Substitutions in a minibinder against a DUF4404 family protein

The target was a DUF4404 family protein from Candidatus Methylospira mobilis.

Target sequence: MMEKIMSKSEISRALDALRQEIDQIENSAHDDKQRLLALLDTIEDSQEERTEAEAPHALLSEVSEALTEFEVKHPSITGILNDILVILGNSGI

Starting minibinder: SHKYQILVYRIFPKFIKKKKIKSKKEAFQYKILFKRVPNLVKLIEEAKEEDLEEEKEAVKDRLIAIQEQYDDEDLKEMLEEIIEAL

This is the structural model for those sequences.
């Protein structure tokens, strides 16, 4: 029970960090920025509606695909996406 | 054209056999790394010839960052073997 509450705190902090990093993306990379904002909204929506069950496989795949696409282009973002994957994948304990 | 990915798939099983994974969280962390590292190497294999050296350097920088993020000498050694092959 406490571990699930702390997992919700961890994901909220990770999402806040992700939003801060996305906000710093140069407008010249507008398409990347918009894709990351849409991903952030998807993750946030899933957290508001989710039970304590493990995240849907589709969401984990979407985060993983973004991590792959942006690993080199936005390295500060990929570390946060990795943390989010760990939190979401582990939340079914 | 797939030589770097083959190298990664040769090295990773040796690493995981040595590693005593202590928790579900740790297991998932390595699962994610086993996607990230091959995907990084694939970028080199898909790079255009004129971009190849720049892409190699970018990928090496990311692998070094992963080395420094984890306090795990076995992981650092594995990644160093990959980095030296690039």
């Amino acid at each position: 029970m406490m571990e699930k509450i702390m997992s919700k705190s961890e994901i909220s902090r990770a999402l806040d960090a992700l939003r801060q990093e996305i906000d710093q993306i140069e407008n010249s990379a507008h398409d990347d920025k918009q894709r990351l904002l849409a991903l952030l909204d998807t993750i946030e929506d899933s957290q508001e509606e989710r039970t304590e069950a493990e995240a849907p496989h589709a969401l984990l795949s979407e985060v993983s695909e973004a991590l792959t696409e942006f690993e080199v282009k936005h390295p500060s973002i990929t570390g946060i996406l990795n943390d989010i994957l760990v939190i979401l994948g582990n939340s079914g304990i | 054209s797939h030589k770097y990915q083959i190298l990664v798939y040769r090295i990773f099983p040796k690493f995981i056999k040595k590693k005593k994974i202590k928790s579900k969280k740790e297991a998932f962390q390595y699962k994610i790394l086993f996607k990230r590292v091959p995907n990084l190497v694939k970028l080199i294999e898909e790079a255009k010839e004129e971009d190849l050296e720049e892409e190699k350097e970018a990928v090496k920088d990311r692998l070094i960052a992963i080395q420094e993020q984890y306090d795990d000498e076995d992981l650092k050694e594995m990644l160093e073997e990959i980095i030296e092959a690039l």

Every structure and every statement about binding here comes from prediction rather than measurement.

1. The first candidate carried F28H+L40F, and predicted binding was much weaker than for the starting design. In the binder's second helix, Phe28 had rested against target Leu85, Val86 and Gly89, and Leu40 against target Glu71. The candidate could not be placed reliably on the target. A polar histidine may suit that nonpolar patch poorly, or phenylalanine may crowd position 40; the pair could not distinguish these.

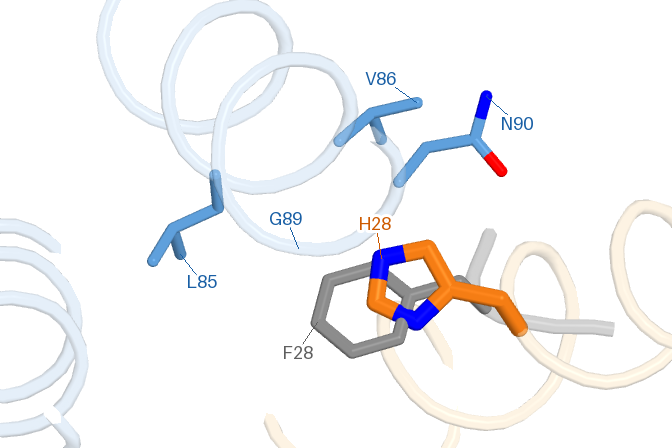
F28H overlaid on the earlier pose near target Leu85, Val86, Gly89 and Asn90, with the old side chain gray, the new one orange and target residues blue. Dashes in these pictures mark polar contacts in a single prediction; only those that persist from model to model count as bonds in the text.

2. With K35V+R62K, the modelled interaction got much weaker, and no dependable complex emerged. Binder Lys35, in the second helix, had only grazed target Ser64. Arg62, in the third, had made a salt bridge with target Glu71, hydrogen-bonded to that residue's backbone and to target Thr78, and leaned on target Pro75. With more to lose, position 62 was the likelier cause.

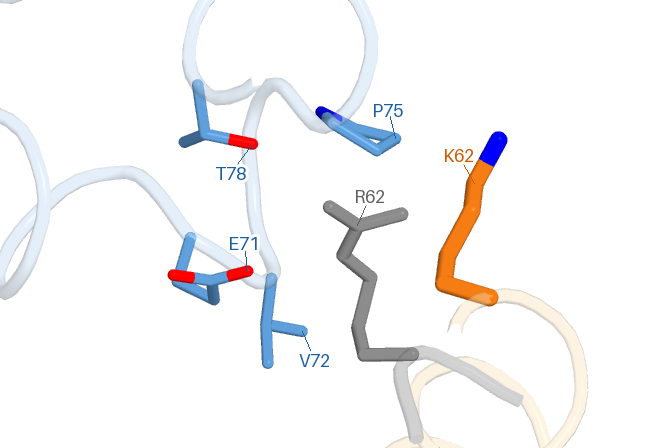
R62K overlaid on the earlier pose, with target Glu71, Val72, Pro75 and Thr78.

3. I32N+R62F was predicted to be strongly deleterious. Binder Ile32, in the second helix, had sat against target Leu85 and Val86, so asparagine put a polar amide where a hydrophobic group had fitted. Phenylalanine at 62 offered neither charge nor side-chain hydrogen bonds. Either change could explain why the binding mode became uncertain.

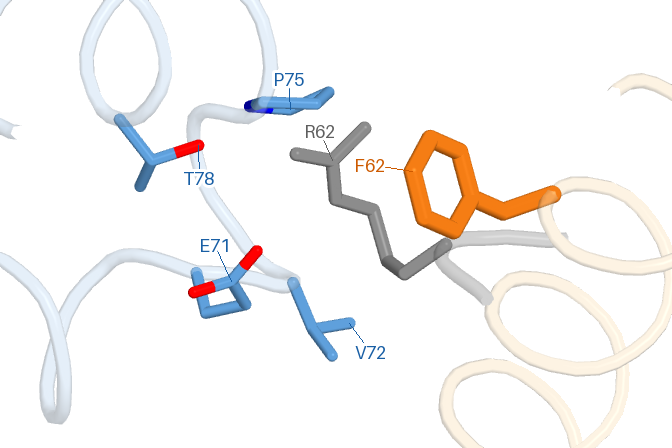
R62F superimposed on the earlier pose beside target Glu71, Val72, Pro75 and Thr78.

4. Predicted binding was also far weaker for K35T+R62N, which had no trustworthy placement. Asparagine can donate hydrogen bonds, but it is short and uncharged, and probably could not link target Glu71 and Thr78 as binder Arg62 had. The effect of threonine at 35 was not isolated.

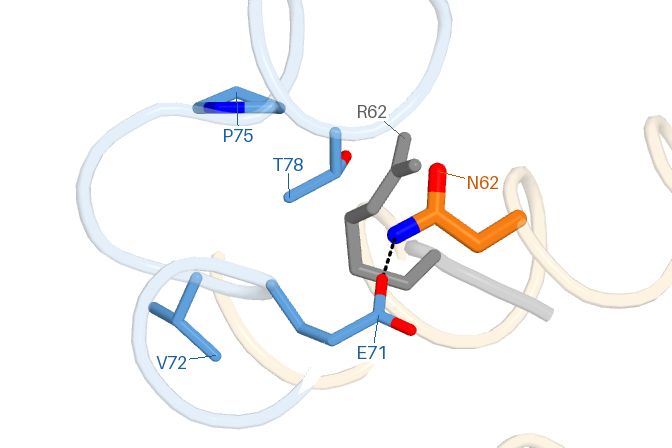
R62N with target Glu71, Val72, Pro75 and Thr78.

5. K24W+R36K made the modelled interaction much weaker. Both sites lay in the binder's second helix. Lys24 had touched target Ile93, while Arg36 had lain against target Leu67, formed a salt bridge with target Glu71 and hydrogen-bonded to target Asn82. The new complex was too uncertain to interpret. Lysine may have been unable to serve both polar partners, although the bulky tryptophan could also have interfered.

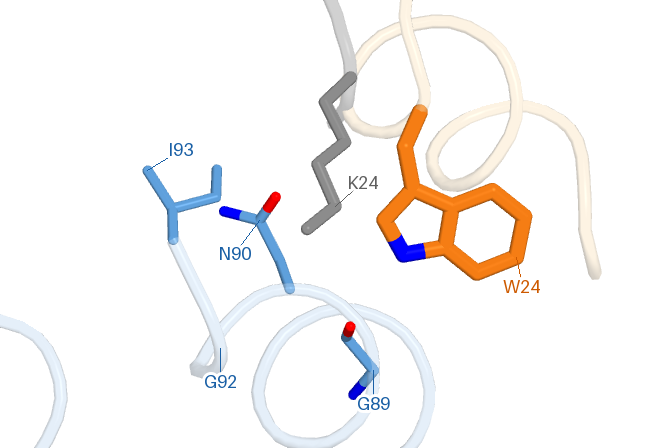
K24W overlaid on the earlier pose near target Gly89, Asn90, Gly92 and Ile93.

6. R62K alone was predicted to be strongly deleterious, and it too left the binding mode unresolved. This substitution was therefore enough to account for candidate 2. Lysine keeps the positive charge, so charge alone did not suffice. The inference was that arginine's broad guanidinium group, with its several hydrogen-bond donors, was needed to engage target Glu71 and Thr78 together.

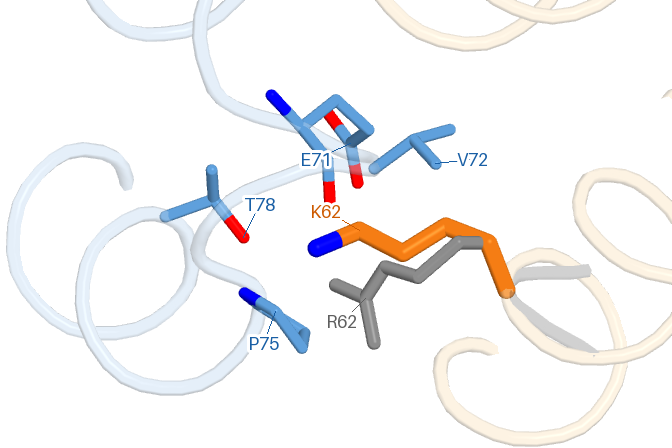
R62K placed on the earlier pose, with target Glu71, Val72, Pro75 and Thr78.

7. For K25Y+R36T, predicted binding was much weaker. Binder Lys25, in the second helix, had lain along target Val86 and Asn90. No credible arrangement was found for the candidate. Threonine lacks the charge and reach that Arg36 had used at target Glu71 and Asn82, a plausible cause, but the tyrosine was not cleared.

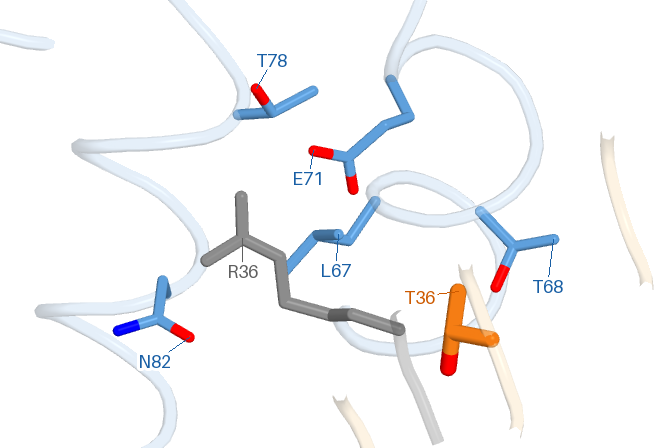
R36T overlaid on the earlier pose among target Leu67, Thr68, Glu71, Thr78 and Asn82.

8. P38Q was predicted to be beneficial, and this candidate became the best design so far. Neither residue made lasting contact with the target, so contacts did not explain the gain. Proline lacks the backbone NH that helical hydrogen bonding requires. Replacing it may have steadied the binder's second helix close to Arg36, Asn39 and Leu40.

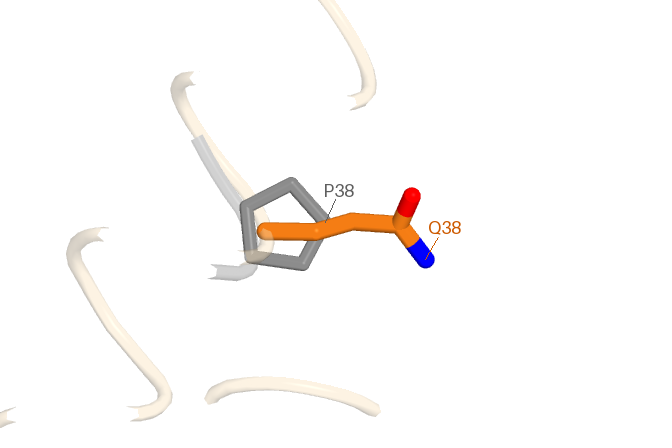
P38Q, with no target residue close enough to be drawn.

9. Adding L52E+A58I made the modelled interaction stronger, and both substitutions were kept alongside Gln38. Position 52, in a binder loop, had no persistent target contact before or after. In the third helix, Ala58 had hardly reached target Val72, whereas the larger isoleucine settled against it. That hydrophobic contact may have helped, as might a more water-friendly loop, but neither was tested alone.

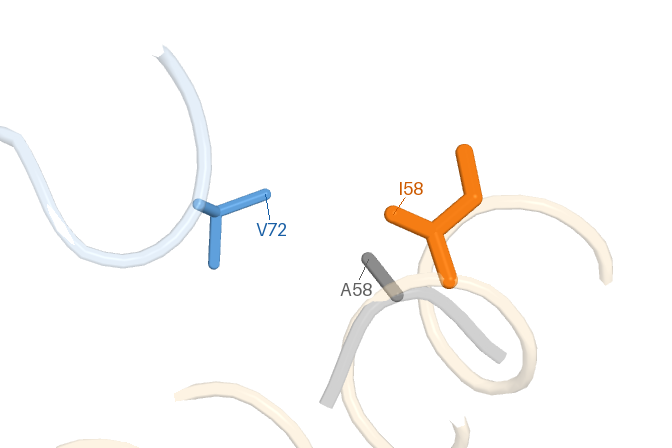
A58I beside target Val72.

10. N39Y+L40I gave far weaker predicted binding than the best design so far. Binder Asn39 had rested on target Thr68, and Leu40 on target Glu71; afterwards the complex could not be modelled with confidence. Tyrosine is much larger than asparagine, and isoleucine branches closer to the backbone than leucine, so either might have spoiled a close fit.

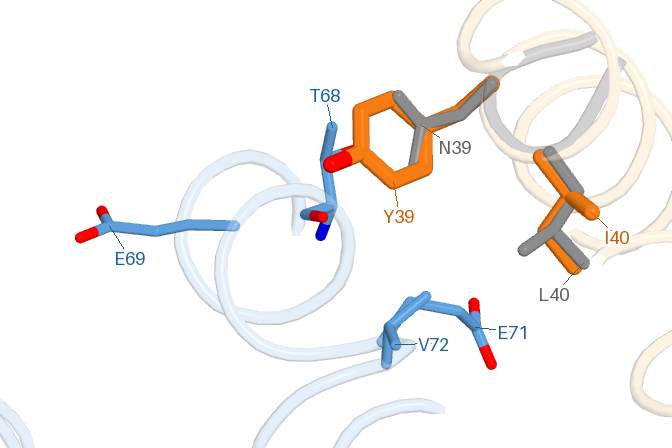
N39Y+L40I overlaid on the earlier pose, with target Thr68, Glu69, Glu71 and Val72.

11. The single substitution R62Y was predicted to be strongly deleterious, with no reliable bound arrangement. Tyrosine has length and a hydroxyl group, but it cannot reproduce arginine's salt bridge with target Glu71 and probably could not replace its hydrogen bonds. Lysine and tyrosine had now each weakened predicted binding alone, and phenylalanine and asparagine in pairs.

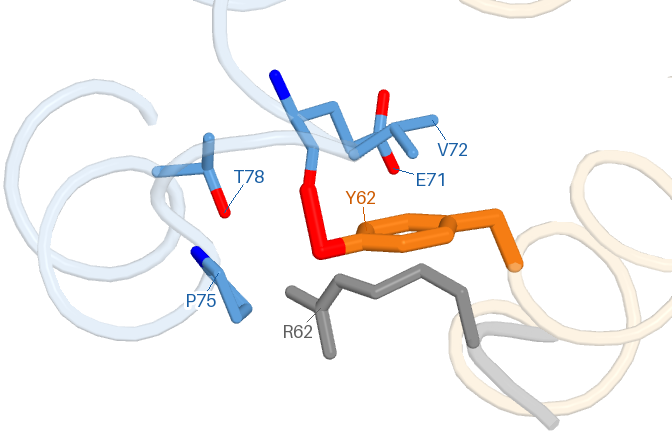
R62Y with target Glu71, Val72, Pro75 and Thr78.

12. Q29D+V59Y was predicted to be roughly neutral and was not kept. In the binder's second helix, Gln29 had contacted target Val86, whereas aspartate hydrogen-bonded to target Asn82. In the third helix, Tyr59 reached target Val72, a contact valine had not made. The gains and losses may have cancelled, or all may have been small. New contacts did not guarantee stronger predicted binding.

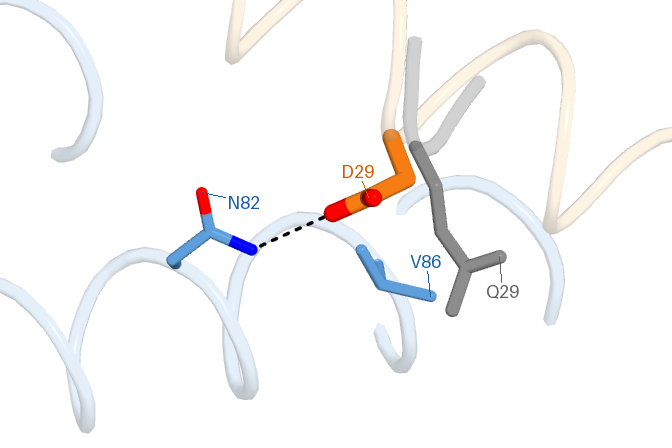
Q29D near target Asn82 and Val86.

13. K24Y left the modelled interaction about the same, so lysine stayed. In the best design so far, binder Lys24 only brushed target Ile93, and tyrosine made a similarly faint contact with target Asn90. This edge position evidently accepted an aromatic ring, which shifted suspicion in candidate 5 toward R36K, although tryptophan is larger still.

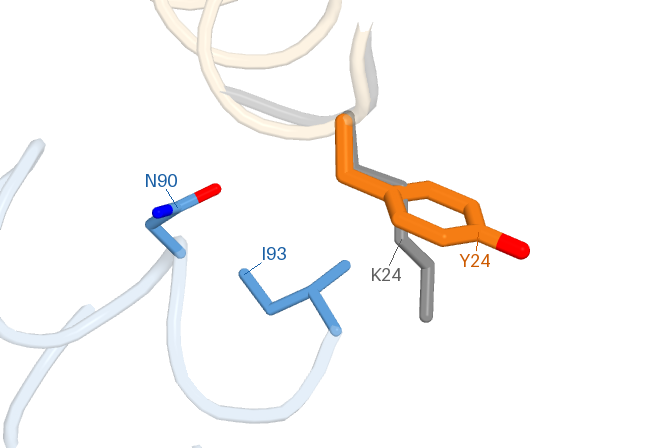
K24Y near target Asn90 and Ile93.

14. With I32N alone, predicted binding was much weaker. Binder Ile32 had fitted against target Leu85, but asparagine only skimmed target Asn82, Leu85 and Val86. Binder Arg36, a helical turn away, also lost its hydrogen bond to target Asn82. The isoleucine thus appeared both to cover a hydrophobic surface and to support the neighbouring polar interaction.

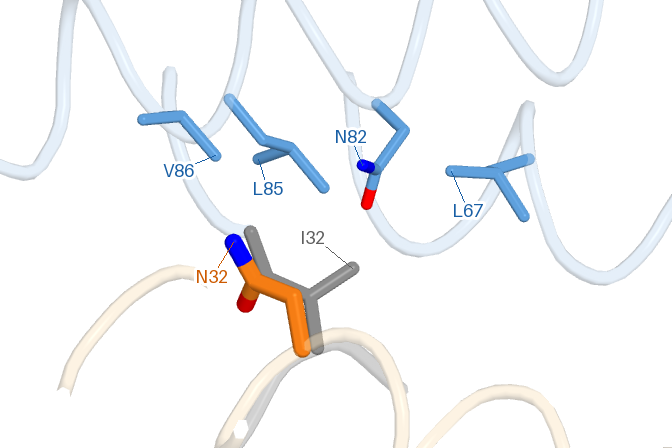
I32N with target Leu67, Asn82, Leu85 and Val86.

15. The modelled interaction got stronger with R10E+K35M, and both substitutions were carried forward. Position 10, in the binder's first helix, made no sustained target contact with either side chain. Lys35 had grazed target Ser64, and methionine lightly touched target Thr68 as well. So small a difference did not clearly explain the gain. A flexible nonpolar side chain may suit this rim, or the lower positive charge may have helped.

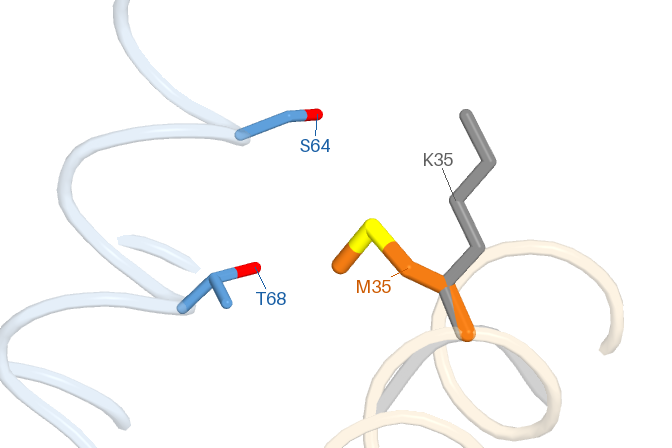
K35M beside target Ser64 and Thr68.

16. R36H+I66S was predicted to be strongly deleterious, and the candidate's position on the target was uncertain. Histidine is shorter than arginine and mostly uncharged, so it probably could not maintain binder Arg36's links to target Glu71 and Asn82. Ile66, in the binder's third helix, had only marginal contact with target Glu71, but serine there might have loosened the fold. Every replacement of Arg36 had fared badly, though always with a second substitution.

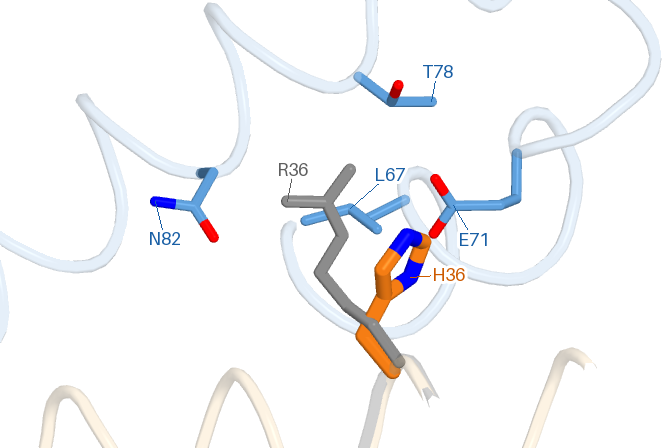
R36H overlaid on the earlier pose, with target Leu67, Glu71, Thr78 and Asn82.

17. K25R+F28H yielded much weaker predicted binding. Binder Arg25 formed a salt bridge with target Glu10 and kept lysine's contact with target Asn90, but not with target Val86. His28 still touched target Val86 and Gly89, but a hydrogen bond to the backbone of target Leu85 replaced phenylalanine's packing against that residue. Since F28H also appeared in candidate 1, reduced hydrophobic packing was a reasonable suspect, though never isolated.

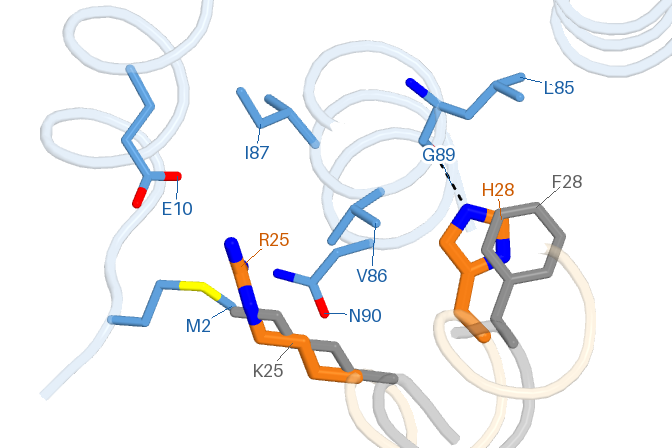
K25R+F28H with target Met2, Glu10, Leu85, Val86, Ile87, Gly89 and Asn90.

18. F34Y+K48E was predicted to be beneficial and was kept. Both positions lay in the binder's second helix, and neither held a steady target contact before or after. Elsewhere, binder Met35 settled against target Thr68, binder Asn39 moved its hydrogen bond to that residue's backbone, and binder Ile58 lost its packing against target Val72. A subtle repositioning may have been responsible, but neither substitution could be credited alone.

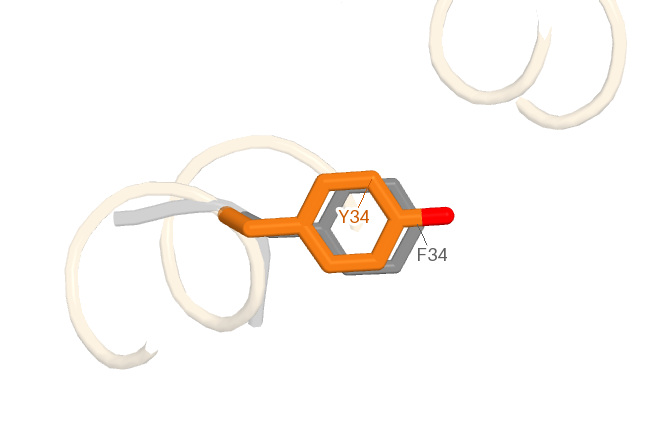
F34Y, with no target residue near enough to be shown.

Candidate 18 was the best design overall, with a confidently modelled interface and far stronger predicted binding than the start. It carried R10E+F34Y+K35M+P38Q+K48E+L52E+A58I.

Final minibinder: SHKYQILVYEIFPKFIKKKKIKSKKEAFQYKILYMRVQNLVKLIEEAEEEDEEEEKEIVKDRLIAIQEQYDDEDLKEMLEEIIEAL

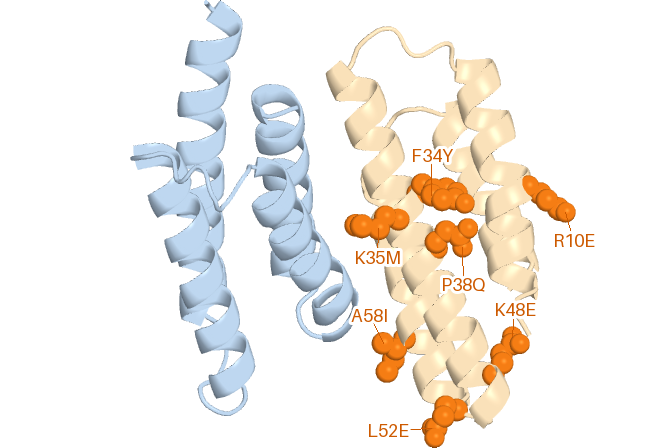
The final complex, with the target pale blue, the binder pale orange and the side chains that differ from the start as orange spheres.

The predictions favored arginine at binder positions 62 and 36, both forming salt bridges with target Glu71, with Arg62 also hydrogen-bonding to target Thr78 and Arg36 to target Asn82. They favored hydrophobic side chains along the target's Leu85 to Ile93 stretch: Ile32 against Leu85 and Val86, and Phe28, which ended against Gly89 and Ile93. The evidence was direct for positions 62 and 32, and came only from pairs for 36 and 28.

Around target Leu67, Thr68 and Glu71, the favored design had a nonpolar Met35, a small hydrogen-bonding Asn39 and Leu40. At the other end, binder Lys25 lay along target Val86 and Asn90 and formed a salt bridge with target Glu10, while position 24 tolerated tyrosine. The predictions argued against replacing either arginine, even with lysine, against polar residues at 32 and probably 28, and against proline at 38. Most retained substitutions lay outside the main contacts, so they favored preserving this core and refining the binder around it.